# Fitting an antibody Fv to acylphosphatase

A histidine sits beside a proline where an acidic strand of acylphosphatase runs out into a loop. The starting antibody Fv was modelled across this site, with VH along the strand and VL over the loop. All structures and binding effects here were computed, not measured, and may be mistaken.

Target: MSDRPCRRFRVTGRVQGVWFRASTRREAERLGLSGRAVNLADGSVEVVAAGPQAALDALAAWLRRGPPMARVESVDAEDHPDPGMQGFETG

Starting Fv: VH: QVQLVQSGAEVKKPGASVKVSCKASGYTFTGYNIHWVRQAPGQGLEWMGRILPDNGVAKYAPRLQDRVTMTRDTSTSTVYMELSSLRSEDTAVYYCARGNSSNGSYWGQGTTVTVSS VL: DVVMTQSPLSLPVTLGQPASISCKSSQSLLSFFGNYYLNWFQQRPGQSPRRLIYWASKRVSGVPDRFSGSGSGTDFTLKISRVEAEDVGVYYCMQDLQLPYTFGQGTRLEIK

Co-folded model of the target and the binder:
């Protein structure tokens, strides 16, 4: 698989149990991004997304807000190697 | 093309502070962490910390957290690293770098800081 | 902190011969995605470091195929199949699985 732009996001705050992963999947699918959102044991959500840079920027902006019930405290972002996923999953 | 350009060399006395700049271009500045890594003469690499430019939140290596401050200016796409209470062992080349990448290696050219009486 | 230990620290090599550098981490570098967050950097004399390998075995674009990485868990290896003059420098492993990110001590590769 050729390398697409890809980022890893770590989202902290009240972000589990508030539809965060499902809302992220919907937004990523709308933006045409592939990847995965997973709940981590420390209460954060990890999002890895691959696709066009403009779409990644839009997802980053959305993650700082999150769905209505979430309270996002921080979003860390790093460039990340493309894992080659074709759709967007939750874990 | 991604570019990180750092400010010039500095000579400082013990007890002073130094502030090194790193100007980013060629990518969306607010979307990626910028890391600072230093290298004393003849020594290996030491990670100092990172900053996320979109909100200015930084994380520091525990050894340095009492003396290092990282900030950014989104209007100029520039990050800053300030190290206070300088000692002779802070003499090093200081690098800024963008995080992990499969498509390339994005490091600044380095800034030499010399601390001497 | 994850401690990264390289060996050897000094590696004299004859031009055209292979070189091998070991890196051991104090804990597993496996991520949730099944990749090992182990990187290899090269620093030529007087230059900034550059990344050669990410995810233990993936070559960064533009890096010659004589460089290869391998390993899993806590044990990783960088190999150069045929050393060239421009390969002189210091090689560092680095983990970026968790903060603080940490480097190995470096391995100085020299000709002869």
């Amino acid at each position: 698989m050729s390398d697409r732009p890809c980022r890893r996001f770590r989202v902290t705050g009240r972000v589990q149990g508030v539809w965060f992963r499902a809302s992220t999947r919907r937004e990523a699918e709308r933006l045409g991004l592939s990847g995965r959102a997973v709940n981590l044991a420390d209460g954060s959500v990890e999002v890895v997304a691959a696709g066009p840079q403009a779409a990644l920027d839009a997802l980053a902006a959305w993650l700082r807000r999150g769905p209505p019930m979430a309270r996002v405290e921080s979003v860390d972002a790093e460039d990340h190697p493309d894992p080659g996923m074709q759709g967007f999953e939750t874990g | 093309q991604v570019q990180l350009v750092q400010s010039g060399a500095e000579v400082k006395k013990p007890g002073a502070s130094v502030k090194v700049s790193c100007k980013a271009s060629g990518y969306t500045f607010t979307g990626y962490n910028i890391h600072w890594v230093r290298q004393a003469p003849g020594q290996g690499l030491e990670w100092m910390g990172r900053i996320l430019p979109d909100n200015g939140v930084a994380k520091y290596a525990p050894r340095l957290q009492d003396r290092v401050t990282m900030t950014r200016d989104t209007s100029t796409s520039t990050v800053y690293m300030e190290l206070s209470s300088l000692r002779s062992e802070d003499t090093a080349v200081y690098y800024c770098a963008r995080g992990n990448s499969s498509n390339g290696s994005y490091w600044g050219q380095g800034t030499t800081v010399t601390v001497s009486s | 902190d994850v401690v990264m230990t390289q060996s050897p620290l000094s590696l004299p090599v004859t031009l055209g011969q292979p070189a091998s550098i070991s890196c051991k981490s104090s804990q597993s570098l496996l991520s949730f995605f099944g990749n090992y967050y182990l990187n290899w950097f090269q620093q030529r004399p007087g230059q900034s470091p550059r990344r050669l390998i990410y995810w233990a075995s993936k070559r960064v674009s533009g890096v010659p195929d004589r460089f290869s990485g391998s390993g899993s868990g806590t044990d990783f290896t960088l190999k150069i199949s045929r050393v060239e003059a421009e390969d002189v420098g210091v090689y560092y492993c680095m983990q970026d699985l968790q903060l603080p990110y940490t480097f190995g001590q470096g391995t100085r590769l020299e000709i002869k």

Numbering is sequential along each chain. Binder residues are marked VH or VL; unmarked residues belong to the target.

## Variant 1

VH p.Gly31Asn, p.Asn33Ser and p.Gly99Asn came with VL p.Phe32Gly. In CDR-H1, VH Gly31 had grazed Arg7 and Ala77, while VH Asn33 paired backbones with Ala77 and lay against Glu78. VH Gly99 had brushed Asp79, and VL Phe32 had touched Leu40 and hydrogen-bonded through its backbone to Arg36.

The variant was a keeper, predicted to bind better, and became the running best. The pose shifted: VH Asn31 hydrogen-bonded to Asp57, VH Ser33 added a bond to the Ala77 backbone, and the VL Leu97 backbone reached Arg8. These polar contacts probably outweighed the lost Leu40 packing, although no edit was isolated.

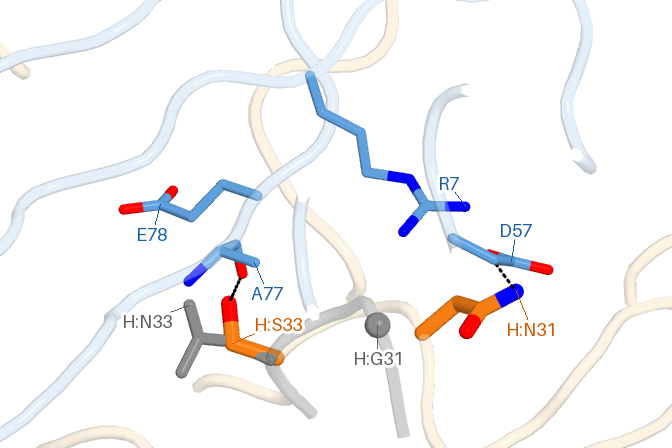
VH p.Asn33Ser and p.Gly31Asn (old side chains gray, new orange), with target Arg7, Asp57, Ala77 and Glu78 in blue. Here and below, any dashes link polar atoms that lie close in one sampled model; some don't hold up in repeat predictions, and the text doesn't count them.

## Variant 2

VH p.Ser33Phe and p.Ser102Trp joined VL p.Tyr37Asp and p.Gln98Asp. The serines had contacted Ala77 and Pro81, respectively. VL Tyr37, in CDR-L1, had rested against Arg8 and His80, hydrogen-bonding to the latter, and VL Gln98 had skimmed Arg8.

With these edits, predicted affinity fell sharply. No reliable pose emerged, so crowding by the new aromatics and loss of the tyrosine were only possible explanations.

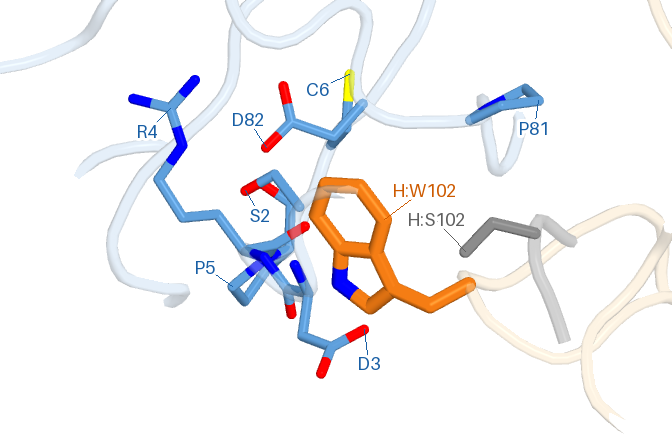
VH p.Ser102Trp laid onto the earlier pose, near target Ser2 to Cys6, Pro81 and Asp82.

## Variant 3

Next came VH p.Asn99Gly and p.Asn100Asp in CDR-H3, with VL p.Gly32Lys. VH Asn100 had hydrogen-bonded to Glu78, touched Asp79 and paired backbones with His80; the others had made only glancing contacts.

Relative to the running best, computed affinity was greatly lowered, and the pose was uncertain. A new carboxylate beside Glu78 and Asp79 may have been repelled.

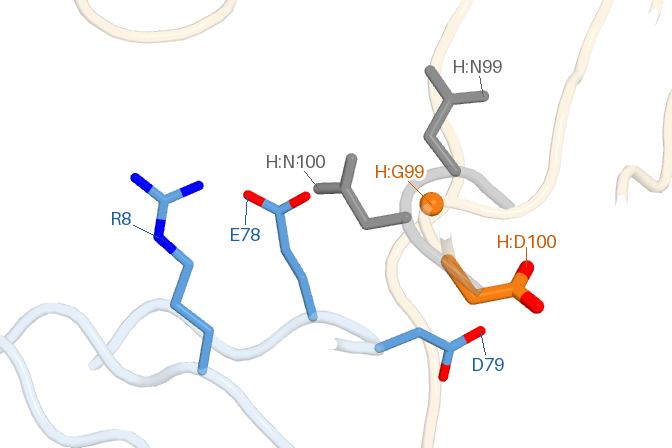
VH p.Asn100Asp and p.Asn99Gly on the earlier pose, with target Arg8, Glu78 and Asp79.

## Variant 4

VH p.Ser33Val accompanied VL p.Tyr37Gln and p.Tyr54Leu. The serine had held Ala77, VL Tyr37 had met Arg8 and His80, and framework VL Tyr54 had leaned on Pro81.

This variant was dropped, with much worse predicted binding and no dependable pose. Glutamine can hydrogen-bond, but perhaps could not replace a ring against His80.

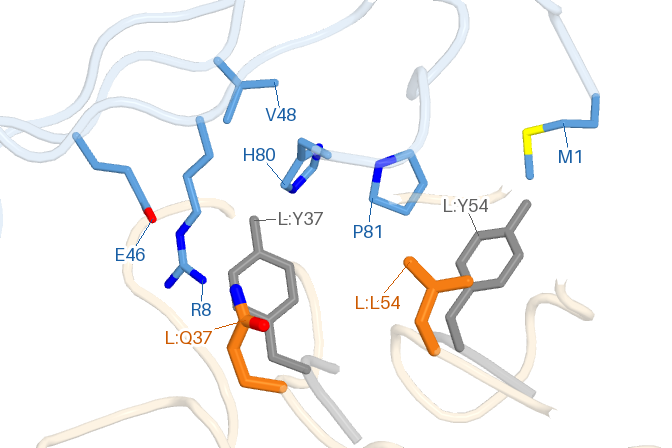
VL p.Tyr37Gln and p.Tyr54Leu on the earlier pose, near target Arg8, Glu46, His80 and Pro81.

## Variant 5

VL p.Tyr37Phe and p.Tyr54Arg changed the same tyrosines, which had faced His80 and Pro81.

Expected affinity fell steeply, and the Fv could not be placed with confidence. The missing hydroxyl at His80, the charge beside Pro81, or both could have been responsible.

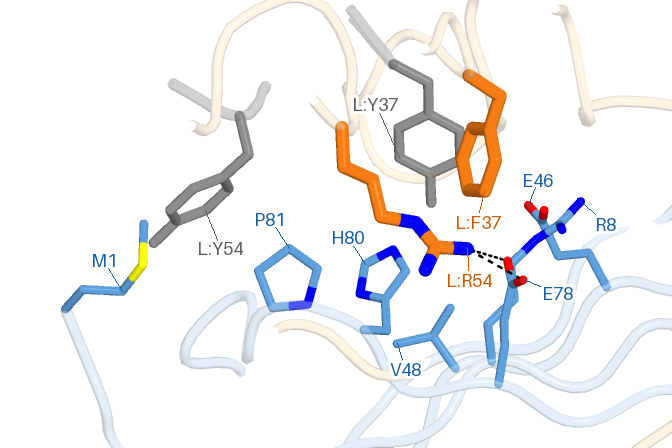
VL p.Tyr37Phe and p.Tyr54Arg, with target Arg8, Glu46, His80 and Pro81.

## Variant 6

VH p.Asn103Ser altered a CDR-H3 residue that had no persistent target contact.

Predicted affinity was neither raised nor lowered appreciably, and the edit was left behind. Serine also stayed clear of the target, which probably explained the indifference.

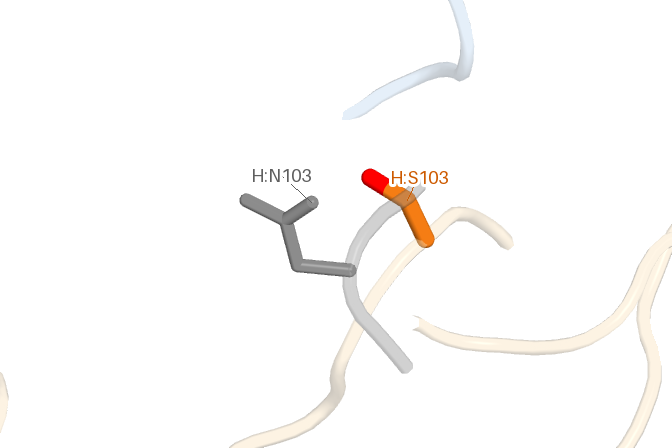
VH p.Asn103Ser, with no target residue close enough to draw.

## Variant 7

VH p.Leu52Ala shortened a CDR-H2 side chain that had pressed against Asp76.

Predicted to bind better, this variant became the running best. Alanine scarcely reached Val75 and Asp76, but VH Arg50 now packed against Asp76, VH Asn55 hydrogen-bonded to the Glu73 backbone, and VH Val57 met Ser74. Removing greasy bulk beside a carboxylate apparently let the loop settle along the strand.

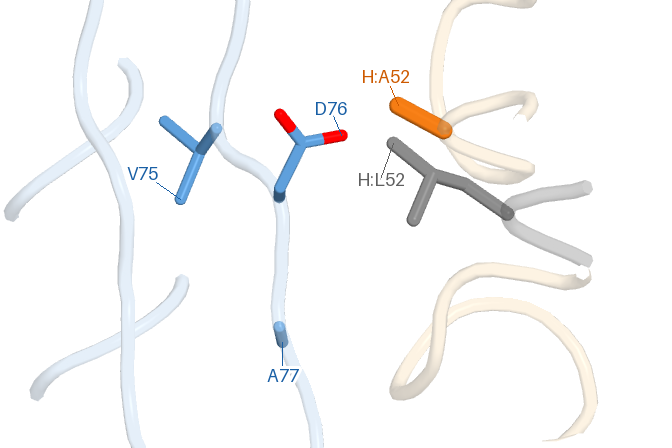
VH p.Leu52Ala beside target Val75, Asp76 and Ala77.

## Variant 8

VH p.Tyr32Val and p.Asp54Gln replaced a ring lying across Arg7, Glu78 and Asp79 and an acid salt-bridged to Arg64.

With this pair, modelled affinity fell a long way. The pose moved, valine retained only Asp79, glutamine found no lasting partner, and the recent Glu73 and Ser74 contacts disappeared. Losing ring and salt bridge together plausibly loosened VH from the strand.

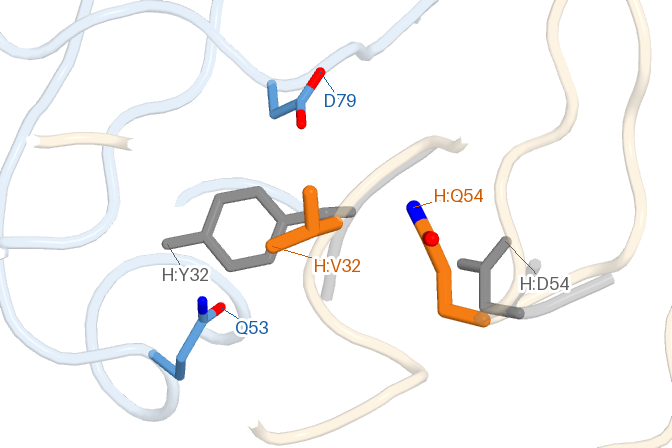
VH p.Tyr32Val and p.Asp54Gln, with the old binder laid onto the new pose near target Gln53 and Asp79.

## Variant 9

VH p.Asn55Lys was combined with VL p.Tyr37Gly and p.Val60Asp. VH Asn55 had contacted Arg64 and the Glu73 backbone, VL Tyr37 had engaged Arg8 and His80, and VL Val60 had lacked a regular partner.

Against the running best, predicted affinity was much lower. Without a trustworthy pose, a lysine near Arg64 and a cavity beside His80 remained suspects only.

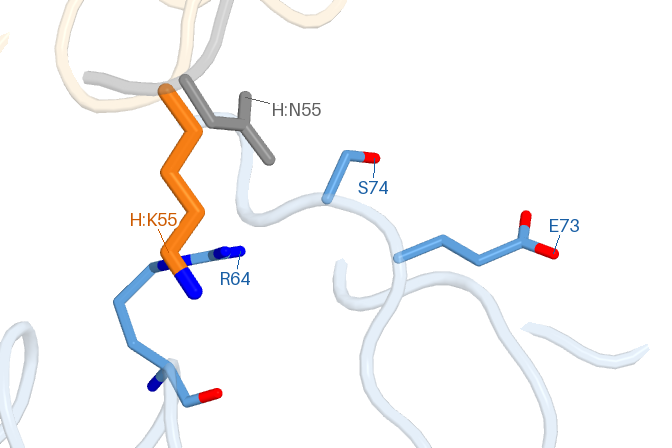
VH p.Asn55Lys on the earlier pose, with target Arg64, Glu73 and Ser74.

## Variant 10

VH p.Asn31Asp came with VL p.Tyr37Gly and p.Asp96Asn. VH Asn31 had touched Arg7 and hydrogen-bonded to Asp57. VL Tyr37 had held Arg8 and His80, and the VL Asp96 backbone had bonded to Arg8.

The variant was discarded, predicted to bind far worse. VH Asp31 put like charge beside Asp57, and glycine gave up the tyrosine's contacts; both probably hurt. VL Asn96 kept its backbone bond and added one to Arg10.

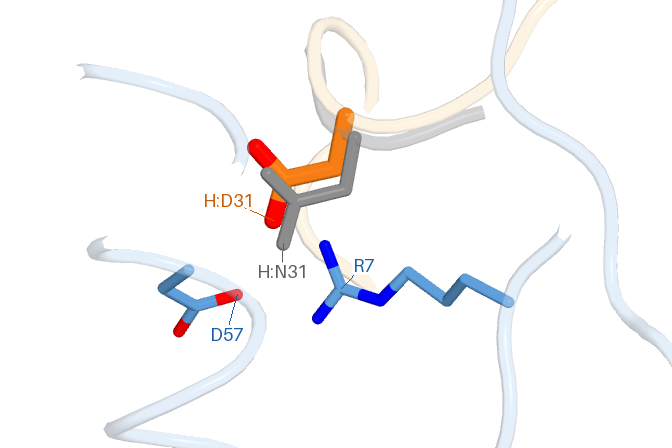
VH p.Asn31Asp with target Arg7 and Asp57.

## Variant 11

VH p.Asn103Ser returned alongside VL p.Asn35Ser in CDR-L1 and VL p.Pro100Thr in CDR-L3. None of the old residues had consistently touched the target.

Predicted affinity rose, and all three edits were carried forward. The replacements made no lasting contacts either, though VL Leu99 now lay against Arg10. Removing the neighbouring proline may have relaxed CDR-L3, but the contacts did not settle the cause.

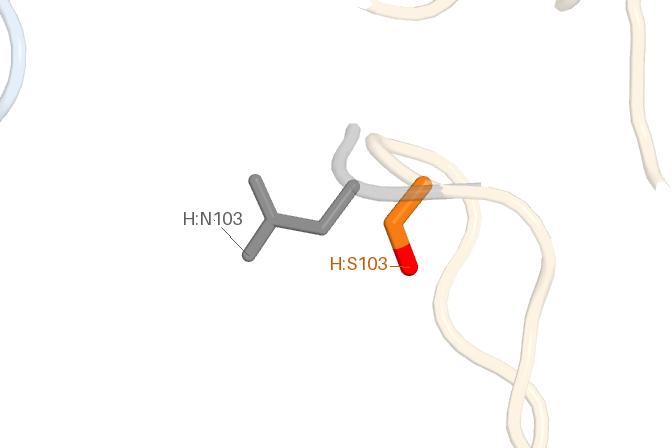
VH p.Asn103Ser, with no target residue within drawing distance.

## Variant 12

VH p.Tyr32Asn removed the CDR-H1 ring that had covered Arg7, Glu78 and Asp79 and hydrogen-bonded to Arg7.

Computed affinity stayed about level with the running best, so tyrosine remained. Asparagine touched Glu78 and bonded to the Asp79 backbone, while VH Asn31 switched its hydrogen bond from Asp57 to Arg7. New polar contacts seemingly compensated for the ring, something valine's side chain could not offer.

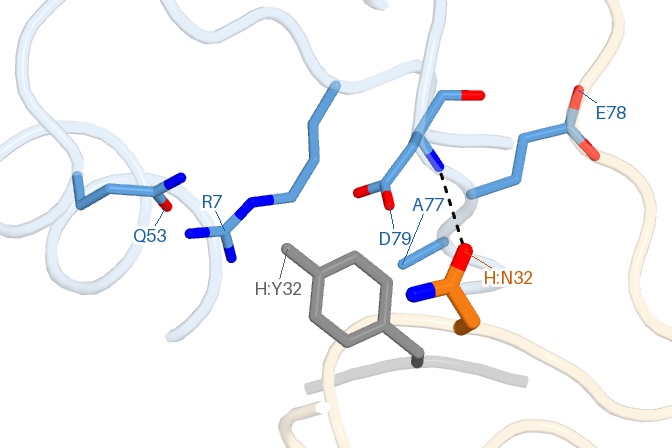
VH p.Tyr32Asn among target Arg7, Gln53, Ala77, Glu78 and Asp79.

## Variant 13

VH p.Asp54Tyr and VL p.Tyr54Leu replaced, respectively, the salt-bridge partner of Arg64 and the ring on Pro81.

This variant was kept as the running best, with better predicted binding. VH Tyr54 lay against Arg64 and Val75 and hydrogen-bonded to the Val75 backbone. VL Leu54 still touched Pro81, now joined by VL Lys58. Packing and a backbone bond may have more than repaid the salt bridge, but neither edit was tested alone.

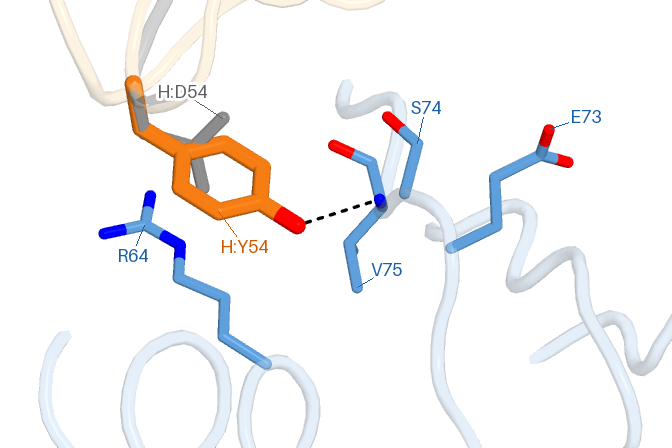
VH p.Asp54Tyr with target Arg64, Glu73, Ser74 and Val75.

## Variant 14

VH p.Arg50Gln joined VL p.Gly32Leu, p.Phe33Ile and p.Asp96Glu. VH Arg50 had salt-bridged Asp76 and Glu78 while sitting near Arg10. The VL Gly32 backbone had bonded to Arg36, and VL Phe33 had covered Arg36, Val48, Pro83 and Met85. VL Asp96, close to Glu78, had made backbone bonds to Arg8 and Arg10.

Expected affinity held roughly steady, and the edits were not retained. VH Gln50 hydrogen-bonded to Asp76, which gained a salt bridge from VH Lys59. VL Leu32 picked up Val38, while VL Ile33 lost Pro83 and Met85. Relief of like-charge pairs and the new contacts probably offset the losses.

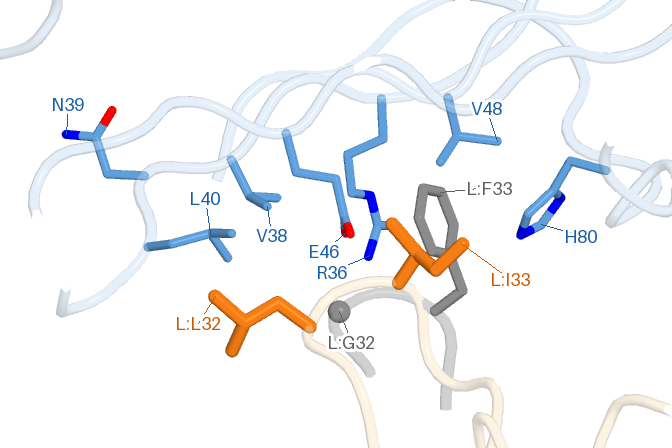
VL p.Phe33Ile and p.Gly32Leu near target Arg36, Val38 and Val48.

## Variant 15

VH p.Val57Asp accompanied VL p.Tyr37Phe and p.Leu54Ile. The valine had touched Ser74 and the leucine Pro81, while the tyrosine by now hydrogen-bonded to both Glu46 and His80.

Relative to the running best, predicted affinity was sharply lowered. VH Asp57 still met Ser74, but VL Phe37 kept only Arg8, and VL Ile54 and VL Lys58 let go of Pro81. A loosened hold on the histidine loop was the likeliest cause.

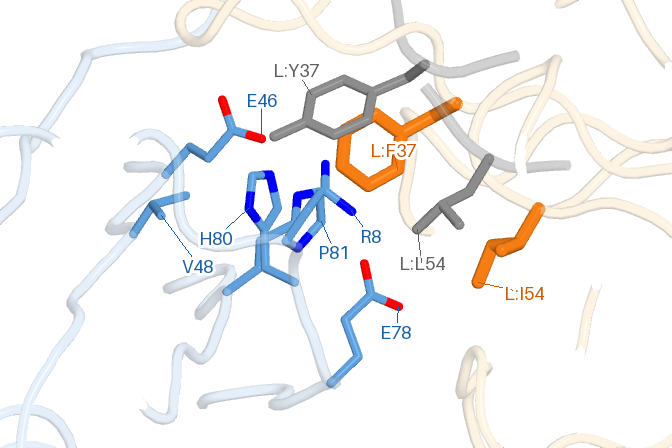
VL p.Tyr37Phe and p.Leu54Ile near target Arg8, Glu46, His80 and Pro81.

## Variant 16

VL p.Trp55His shrank a CDR-L2 ring that had spanned His80, Pro81 and Pro83.

The prediction showed no real gain or loss, and tryptophan stayed. Histidine gave up Pro83 but still covered His80 and Pro81, which apparently sufficed.

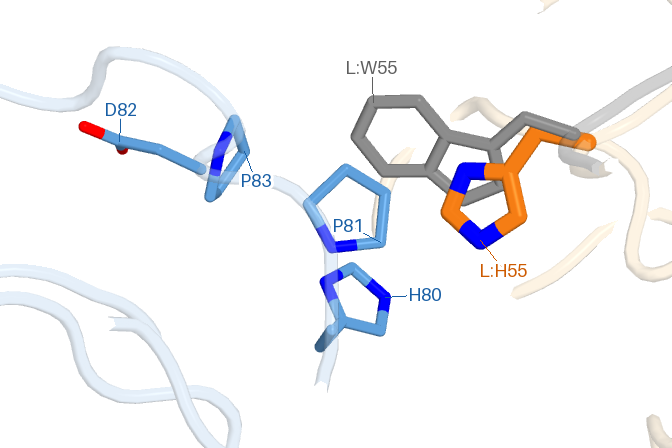
VL p.Trp55His with target His80, Pro81, Asp82 and Pro83.

## What this target wants

Variant 13 was the overall best, incorporating the edits of variants 1, 7 and 11. It had a confidently modelled interface and was predicted to bind far better than the start.

Final Fv: VH: QVQLVQSGAEVKKPGASVKVSCKASGYTFTNYSIHWVRQAPGQGLEWMGRIAPYNGVAKYAPRLQDRVTMTRDTSTSTVYMELSSLRSEDTAVYYCARNNSSSGSYWGQGTTVTVSS VL: DVVMTQSPLSLPVTLGQPASISCKSSQSLLSGFGSYYLNWFQQRPGQSPRRLILWASKRVSGVPDRFSGSGSGTDFTLKISRVEAEDVGVYYCMQDLQLTYTFGQGTRLEIK

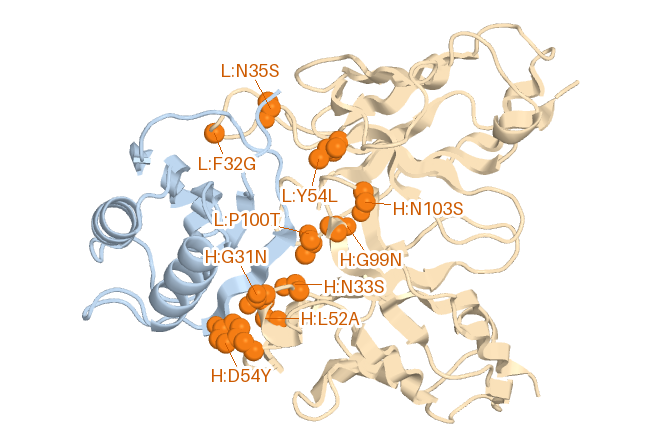
The final complex, with the target pale blue, the binder pale orange and side chains changed from the start as orange spheres.

Along the acidic strand, the predictions favored small or neutral polar side chains: VH Asn31 at Asp57, VH Ser33 paired with Ala77, and VH Ala52 leaving room for its neighbours. VH Arg50 and VH Arg98 supplied countercharges, though the former was replaceable alongside other edits. VH position 32 accepted tyrosine or asparagine, and VH Tyr54 suited Arg64 and Val75.

At the histidine loop, they favored VL Tyr37 bridging Glu46 and His80, VL Leu54 on Pro81, and a ring at VL position 55. Every variant lacking VL Tyr37 fared far worse, although it was never edited alone. The predictions also argued, again from combined edits, against acids at VH positions 31 and 100, which faced target carboxylates, and against hydrophobic bulk at VH position 33.